A nanobody against an acidic, helical site on a barstar domain protein

A surface crowded with carboxylates is well hydrated, and a partner that covers it must compensate for the water it displaces. This was the problem posed by a barstar (barnase inhibitor) domain-containing protein from Micromonospora, whose largely helical site set a run of aspartates beside small and nonpolar residues. Variants of a nanobody (VHH) were ranked against it, each made from the current lead and compared with it. All structures were modelled, and every binding outcome was a prediction drawn from a computed interface score.

Target sequence: MIEGYAFGLPSWLSIADACPTDASGERTVLPAARARSRAGLFTALVGALDLPGHVGRNWDALADSLRDRLDAGPLTLVVDEAAQLLADEPVGHLGLLLAVLGGAAGDAPHPLRVVLRDAPERVPDVRRRTARALPRR

Starting nanobody sequence: EVQLVESGGGLVQPGGSLRLSCAASGFILSNFGISWVRQAPGKGLEWIGRIGIGGSVDYNPSLQSLVTISRDNSKNTLYLQMNSLRAEDTATYYCARGRYRKGEYRYWGQGTTVTVSS

Structure prediction before any mutation:
């Protein structure tokens, strides 16, 4: 469909300088400082989402696991220090993560909300990185 | 609306080759894992292979020497190349979008039929 993403964020994604106080469903925090690399991201998500330790460390396994989690109830994922998220990886990796999150948000029976949070002075950089990573800037 | 449309089936002689296409609409193909599966007459579904998020491909080991899965993102189209075809490869071939580990396919194409016969 015509791209709501060209000038805004999809409904499941927000960028903020504060932690939300009224999240629907379980709220969990992903410290992006521990998720600068792909490997660190998968380790941090296993912890933040309480996934089985043997879950495969690939995008496809993550997509399955997130869908399984959303079958059980709504989830708010807060990414702290979001400017650091996958910052050690090539540009396309953030795009793949956002595709996984967006696919789950669109397909699952319970809502997913993702908040990319950072200090106010870094929020503009988070917005720019996110816009470049989403389809159809 | 999510759609998958297979094409390229037909009659082929044993030992021949054929390339099937799966045109996707309503979603960005490269952001989802997509499988090829087939169903021979009177048989159950057989998984052929899957191209995953990020482009990696896994194959059914028993079919690995026969098939190659590829993708053209500019055309939002997935391909299945089949070589050295035998009569037992006669089947309806489908592309399907669904979960990686559970084999649950939420979106299917209508299929394209391949007949291998002399």
């Amino acid at each position: 469909m015509i791209e709501g993403y060209a000038f805004g964020l999809p409904s499941w994604l927000s960028i903020a300088d504060a932690c939300p106080t009224d999240a629907s469903g379980e709220r969990t925090v992903l410290p992006a400082a521990r998720a600068r690399s792909r490997a660190g991201l998968f380790t941090a998500l296993v912890g933040a989402l309480d996934l089985p330790g043997h879950v495969g460390r690939n995008w496809d396994a993550l997509a399955d696991s997130l869908r399984d989690r959303l079958d059980a109830g709504p989830l708010t994922l807060v990414v702290d220090e979001a400017a650091q998220l996958l910052a050690d990886e090539p540009v396309g990796h953030l795009g793949l993560l956002l595709a996984v999150l967006g696919g789950a948000a669109g397909d699952a029976p319970h809502p997913l909300r993702v908040v990319l949070r950072d200090a106010p002075e870094r929020v503009p950089d988070v917005r720019r990185r996110t816009a470049r990573a989403l389809p159809r800037r | 609306e999510v759609q998958l449309v297979e094409s390229g089936g037909g009659l082929v002689q044993p030992g021949g080759s054929l390339r099937l296409s799966c045109a996707a609409s309503g979603f960005i193909l490269s952001n989802f894992g997509i499988s090829w599966v087939r169903q021979a007459p009177g048989k159950g579904l057989e998984w052929i292979g899957r191209i995953g998020i990020g482009g990696s491909v896994d194959y059914n080991p028993s079919l690995q020497s026969l098939v190659t899965i590829s993708r053209d993102n500019s055309k939002n189209t997935l391909y299945l190349q089949m070589n050295s075809l035998r009569a037992e490869d006669t089947a309806t071939y489908y592309c399907a979008r669904g979960r990686y580990r559970k084999g649950e396919y939420r979106y299917w194409g209508q299929g394209t039929t391949v007949t291998v016969s002399s």

Residues were numbered sequentially along each chain, without an antibody numbering scheme. In the starting model, the nanobody's first binding loop, CDR1, lay against target Ala99, Gly103 and Pro135. CDR2 met target Trp59 and Asp60, while CDR3 reached target Asp60, Asp64, Asp68, Asp71 and Asp107.

Trial 1 made the replacement p.Arg50Gln in CDR2, where the arginine had formed a salt bridge with target Asp60. Predicted affinity was lower, and the variant could not be placed reliably on the target. Glutamine can donate hydrogen bonds but is neutral, so the missing charge was a likely cause.

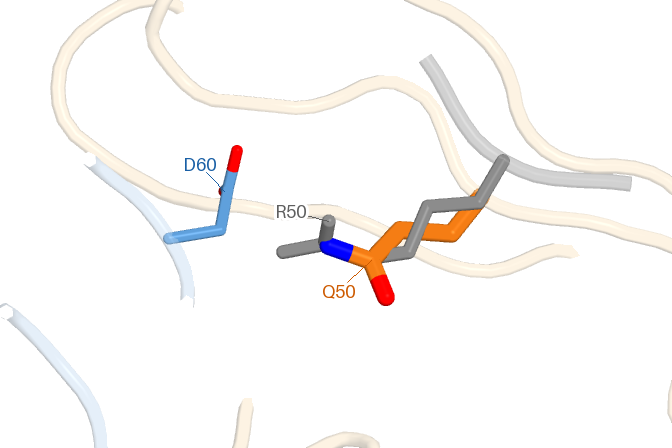
The replacement p.Arg50Gln beside target Asp60, with the old side chain in gray, the new one in orange and the target in blue. Only one of the repeated predictions is pictured each time, with dashes for its possible hydrogen bonds; the discussion ignores those that don't recur across predictions.

Trial 2 introduced p.Arg99Trp in CDR3. This arginine had rested on target Asp64 and formed salt bridges with Asp68 and Asp71. The variant was inferior by the score, and its binding geometry was uncertain. An indole offers ample surface but probably could not substitute for a cation among these carboxylates.

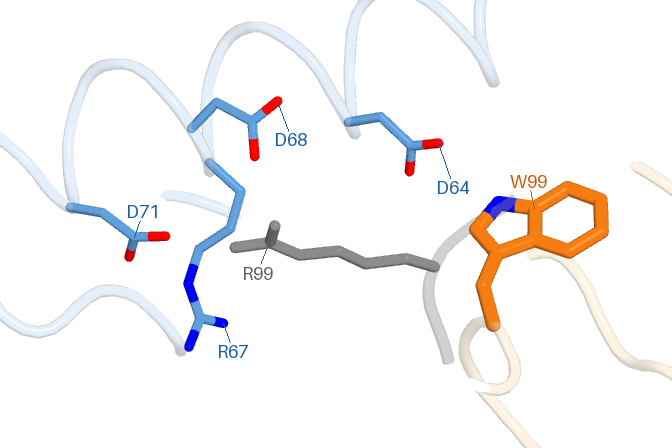
The p.Arg99Trp variant laid onto the earlier pose, with target Asp64, Arg67, Asp68 and Asp71.

In trial 3, p.Tyr100Asp replaced a CDR3 tyrosine that lay against target Asp60 and made a backbone hydrogen bond to Asp64. Predicted affinity was much lower. No dependable model of the complex emerged, but the exchange plausibly both removed a packing surface and brought a negative charge toward an acidic helix.

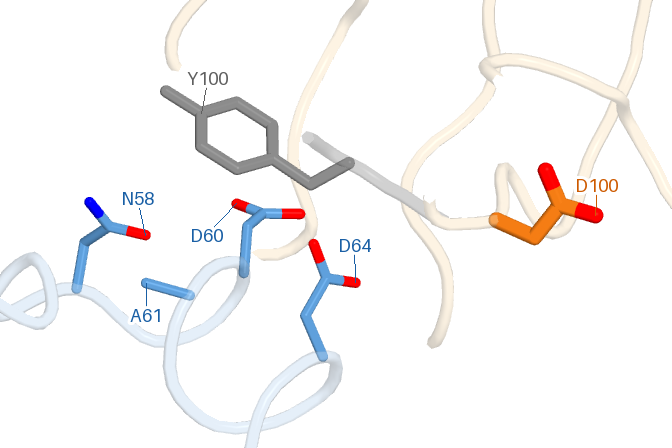
The p.Tyr100Asp variant laid onto the earlier pose, with target Asn58, Asp60, Ala61 and Asp64.

Trial 4 tested p.Arg99Ser, again replacing the partner of target Asp68 and Asp71. By the score this variant was far inferior, and its position on the target remained unresolved. Serine presumably lacked both the reach and the charge needed to engage those aspartates.

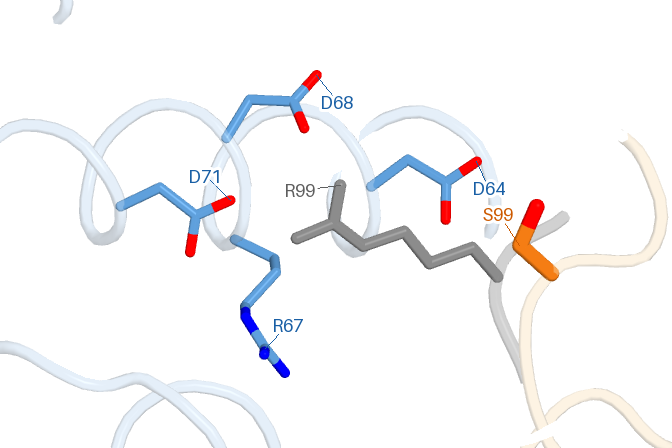
The p.Arg99Ser variant laid onto the earlier pose, with target Asp64, Arg67, Asp68 and Asp71.

Trial 5 exchanged the same bridging arginine for an amide, p.Arg99Asn. The result was lower predicted affinity, again without a trustworthy pose. An aromatic ring, a hydroxyl and an amide had now all fallen short here, which suggested that the position needed a long, positively charged side chain.

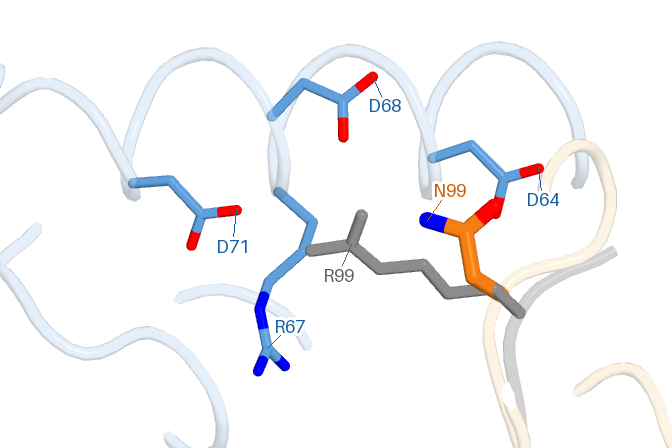
The replacement p.Arg99Asn with target Asp64, Arg67, Asp68 and Asp71.

Trial 6 combined p.Gly52Arg and p.Tyr100Trp. The CDR2 glycine had only grazed target Asp60, while the tyrosine had packed against it and made its backbone hydrogen bond to Asp64. The pair was far inferior by the score, so the starting design remained the current lead. Crowding by larger side chains near Asp60 was conceivable, but the complex could not be modelled with confidence, and neither replacement could be blamed individually.

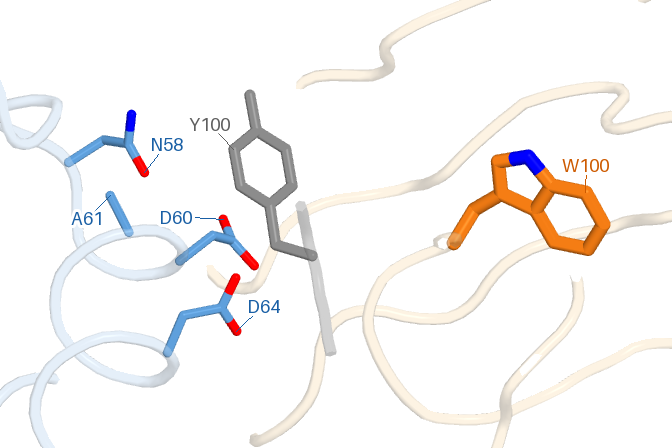
The replacement p.Tyr100Trp, with the variant laid onto the earlier pose beside target Asn58, Asp60, Ala61 and Asp64.

Trial 7 made p.Asn31Tyr in CDR1, where the asparagine had touched target Ala99. Predicted affinity was higher, and the variant became the current lead. The tyrosine kept that contact and extended over target Gly102, Gly103 and Pro135. Glycines leave the backbone of a helix exposed, and the broad ring probably covered this shallow surface more fully than the short amide could.

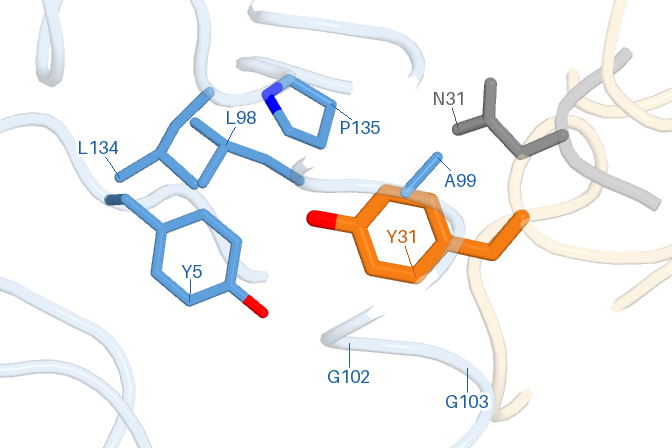
The replacement p.Asn31Tyr with target residues including Ala99, Gly102, Gly103 and Pro135.

Trial 8 paired p.Phe32Tyr with p.Arg106Asp. In the current lead, the CDR1 phenylalanine lay on target Gly103 and Asp107, while the CDR3 arginine hydrogen-bonded to the backbone of Asp107 and stood near the like charge of target Arg67. The combination proved superior by the score, and both replacements were carried forward.

Nanobody Tyr32 preserved the ring contacts and added a hydrogen bond to the backbone of target Gly103. Nanobody Asp106 had a like-charged neighbour of its own, target Asp107, and nanobody Ile53 lost contact with target Trp59. The new hydrogen bond or relief of the repulsion between arginines might have outweighed these costs, but the trial did not separate them.

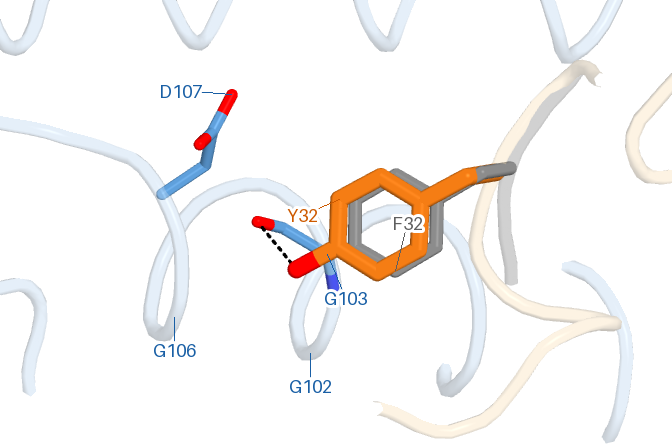
The replacement p.Phe32Tyr with target Gly102, Gly103, Gly106 and Asp107.

In trial 9, p.Arg50Val replaced the arginine paired with target Asp60. Predicted affinity fell much lower. Valine made no lasting contact and the nanobody shifted, so that its Tyr32 lost both packing and hydrogen bonding to target Gly103, and its Arg99 left target Arg67. Together with the glutamine variant, this suggested that the salt bridge helped to orient the whole interface.

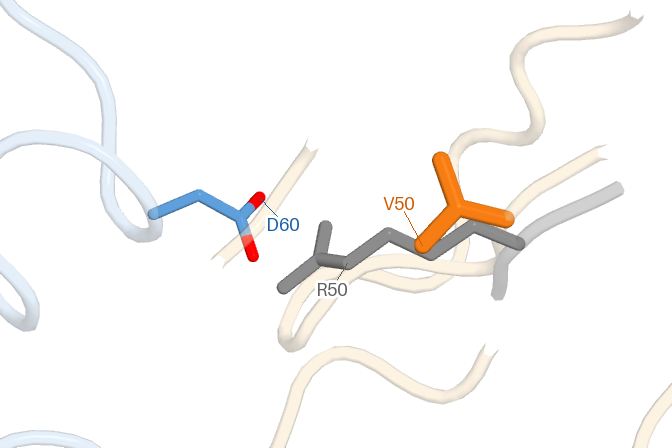
The replacement p.Arg50Val with target Asp60.

Trial 10 introduced p.Tyr31Leu at the ring spanning target Ala99, Gly102, Gly103 and Pro135. The score ranked it far inferior to the current lead. Leucine touched only Ala99, as asparagine had, and the adjacent nanobody Tyr32 lost its hold on target Gly103. Hydrophobicity alone therefore seemed insufficient, and the flat ring may also have steadied its neighbour.

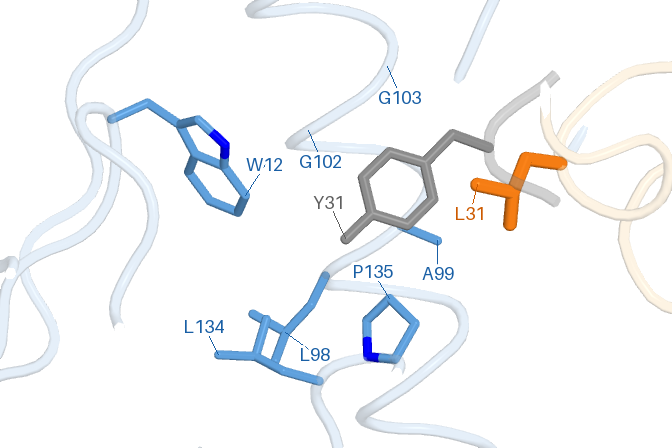
The replacement p.Tyr31Leu with target residues including Ala99, Gly102, Gly103 and Pro135.

Trial 11 combined p.Tyr32Phe and p.Tyr100Phe. The first tyrosine had contacted target Gly103 and Asp107, hydrogen-bonding to the former; the second had lain on target Asp60 and Ala61, with a backbone hydrogen bond to Asp64. Predicted affinity was essentially unchanged, and the current lead kept both tyrosines. The phenylalanines retained these interactions except for the hydrogen bond to Gly103 and the contact with Ala61. Unless opposing effects had cancelled, the hydroxyls contributed little, which cautioned against crediting the gain in trial 8 to that hydrogen bond.

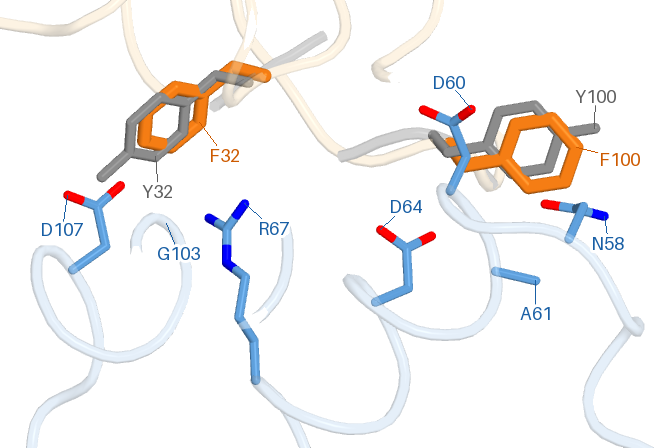
The replacements p.Tyr100Phe and p.Tyr32Phe with target residues including Asp60, Ala61, Asp64, Gly103 and Asp107.

Trial 12 made p.Gly54Asp in CDR2, where the glycine had lightly brushed target Asp60 and Leu96. With higher predicted affinity, this variant became the current lead. The aspartate settled against target Trp59 and Leu96, although its charge lay close to that of Asp60. Added packing may have outweighed the repulsion, but the contacts did not explain why an acid should suit this position.

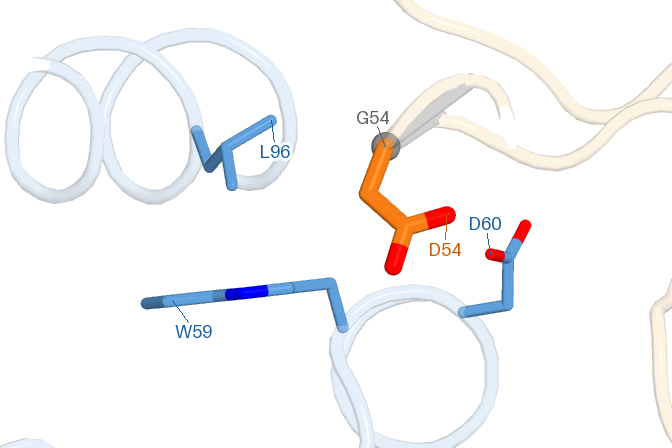
The replacement p.Gly54Asp with target Trp59, Asp60 and Leu96.

Trial 13 joined p.Ile53Gln to p.Tyr100Gln. Both old residues had packed against target Asp60, the tyrosine also against Ala61, and they had made backbone hydrogen bonds to Asp60 and Asp64, respectively. The variant was far inferior by the score. Nanobody Gln53 lay against target Val100 instead, while nanobody Gln100 kept only the backbone bond. Nanobody Arg101 also lost its salt bridge and backbone hydrogen bond to target Asp64. The flexible amides probably seated the loops less well on the helix, though their separate shares were unknown.

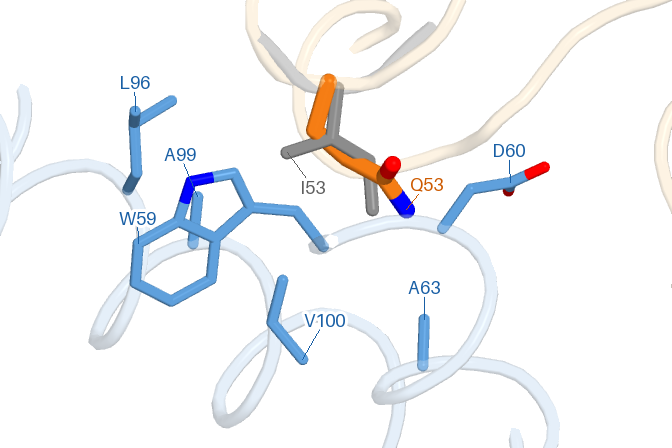
The replacement p.Ile53Gln with target residues including Trp59, Asp60 and Val100.

Trial 14 tested p.Tyr32Thr with p.Tyr100His. The first ring had covered target Arg67, Gly103 and Asp107, and the second target Asp60 and Ala61. Much lower predicted affinity followed. Threonine scarcely reached target Arg67, and histidine made only glancing contact with target Asp64. Since the phenylalanine pair had been tolerated, lost ring packing at one or both positions was the likely cause.

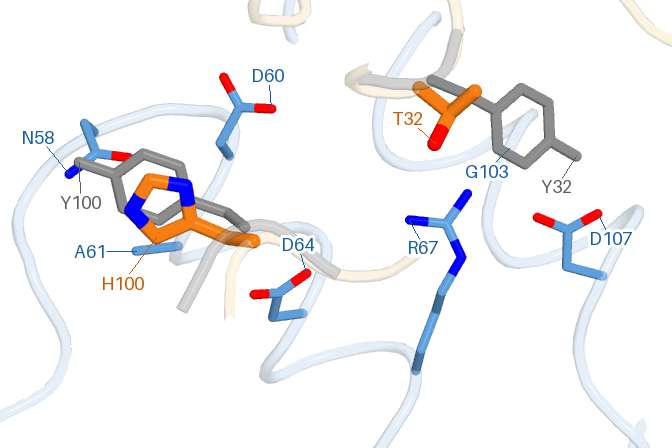
The replacements p.Tyr100His and p.Tyr32Thr with target residues including Asp60, Asp64, Arg67, Gly103 and Asp107.

In trial 15, p.Arg99Lys replaced the arginine that lay along target Asp64 and Arg67 and bridged to Asp68 and Asp71. It was inferior by the score and was not kept. Lysine still touched Asp64 and paired with Asp68, but no longer with Asp71. Nanobody Arg101 lost its salt bridge to target Asp64, although nanobody Tyr32 gained a hydrogen bond to target Asp107. Charge alone apparently did not match a guanidinium, whose breadth lets it span neighbouring carboxylates.

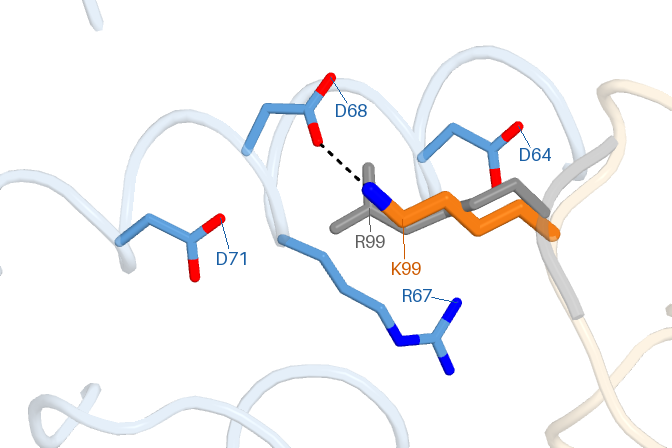
The replacement p.Arg99Lys with target Asp64, Arg67, Asp68 and Asp71.

The best design overall was that of trial 12, carrying p.Asn31Tyr, p.Phe32Tyr, p.Gly54Asp and p.Arg106Asp. Its predicted affinity was far higher than that of the starting design, and its interface was modelled with confidence.

Final nanobody sequence: EVQLVESGGGLVQPGGSLRLSCAASGFILSYYGISWVRQAPGKGLEWIGRIGIDGSVDYNPSLQSLVTISRDNSKNTLYLQMNSLRAEDTATYYCARGRYRKGEYDYWGQGTTVTVSS

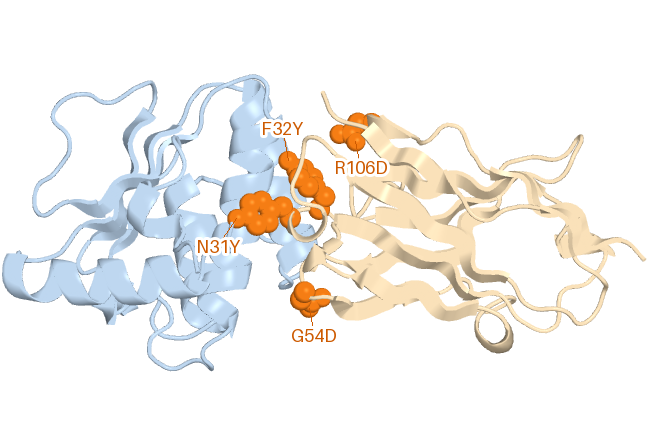
The whole final complex, with the target in pale blue, the nanobody in pale orange and the side chains that differ from the start as orange spheres.

For this target, the predictions favored arginines directed at the aspartates, with flat rings covering the nearby helical surfaces. Nanobody Arg50 paired with target Asp60, and nanobody Arg99 with target Asp68 and Asp71; both outranked every alternative tried. Nanobody Arg97 bridged to target Asp107, and nanobody Arg101 to target Asp64 and Asp68, although neither was varied. For packing, the favored binder had tyrosine at 31, tyrosine or phenylalanine at 32 and 100, and isoleucine at 53, the last tested only in a paired replacement. Aspartate was preferred to glycine at 54 and was accommodated at 106 alongside Tyr32, so more positive charge was not uniformly better. The predictions disfavored neutral residues at binder positions 50 and 99, even lysine at 99, leucine at 31, aspartate at 100, and combinations that stripped away packing or enlarged positions 52 and 100 together.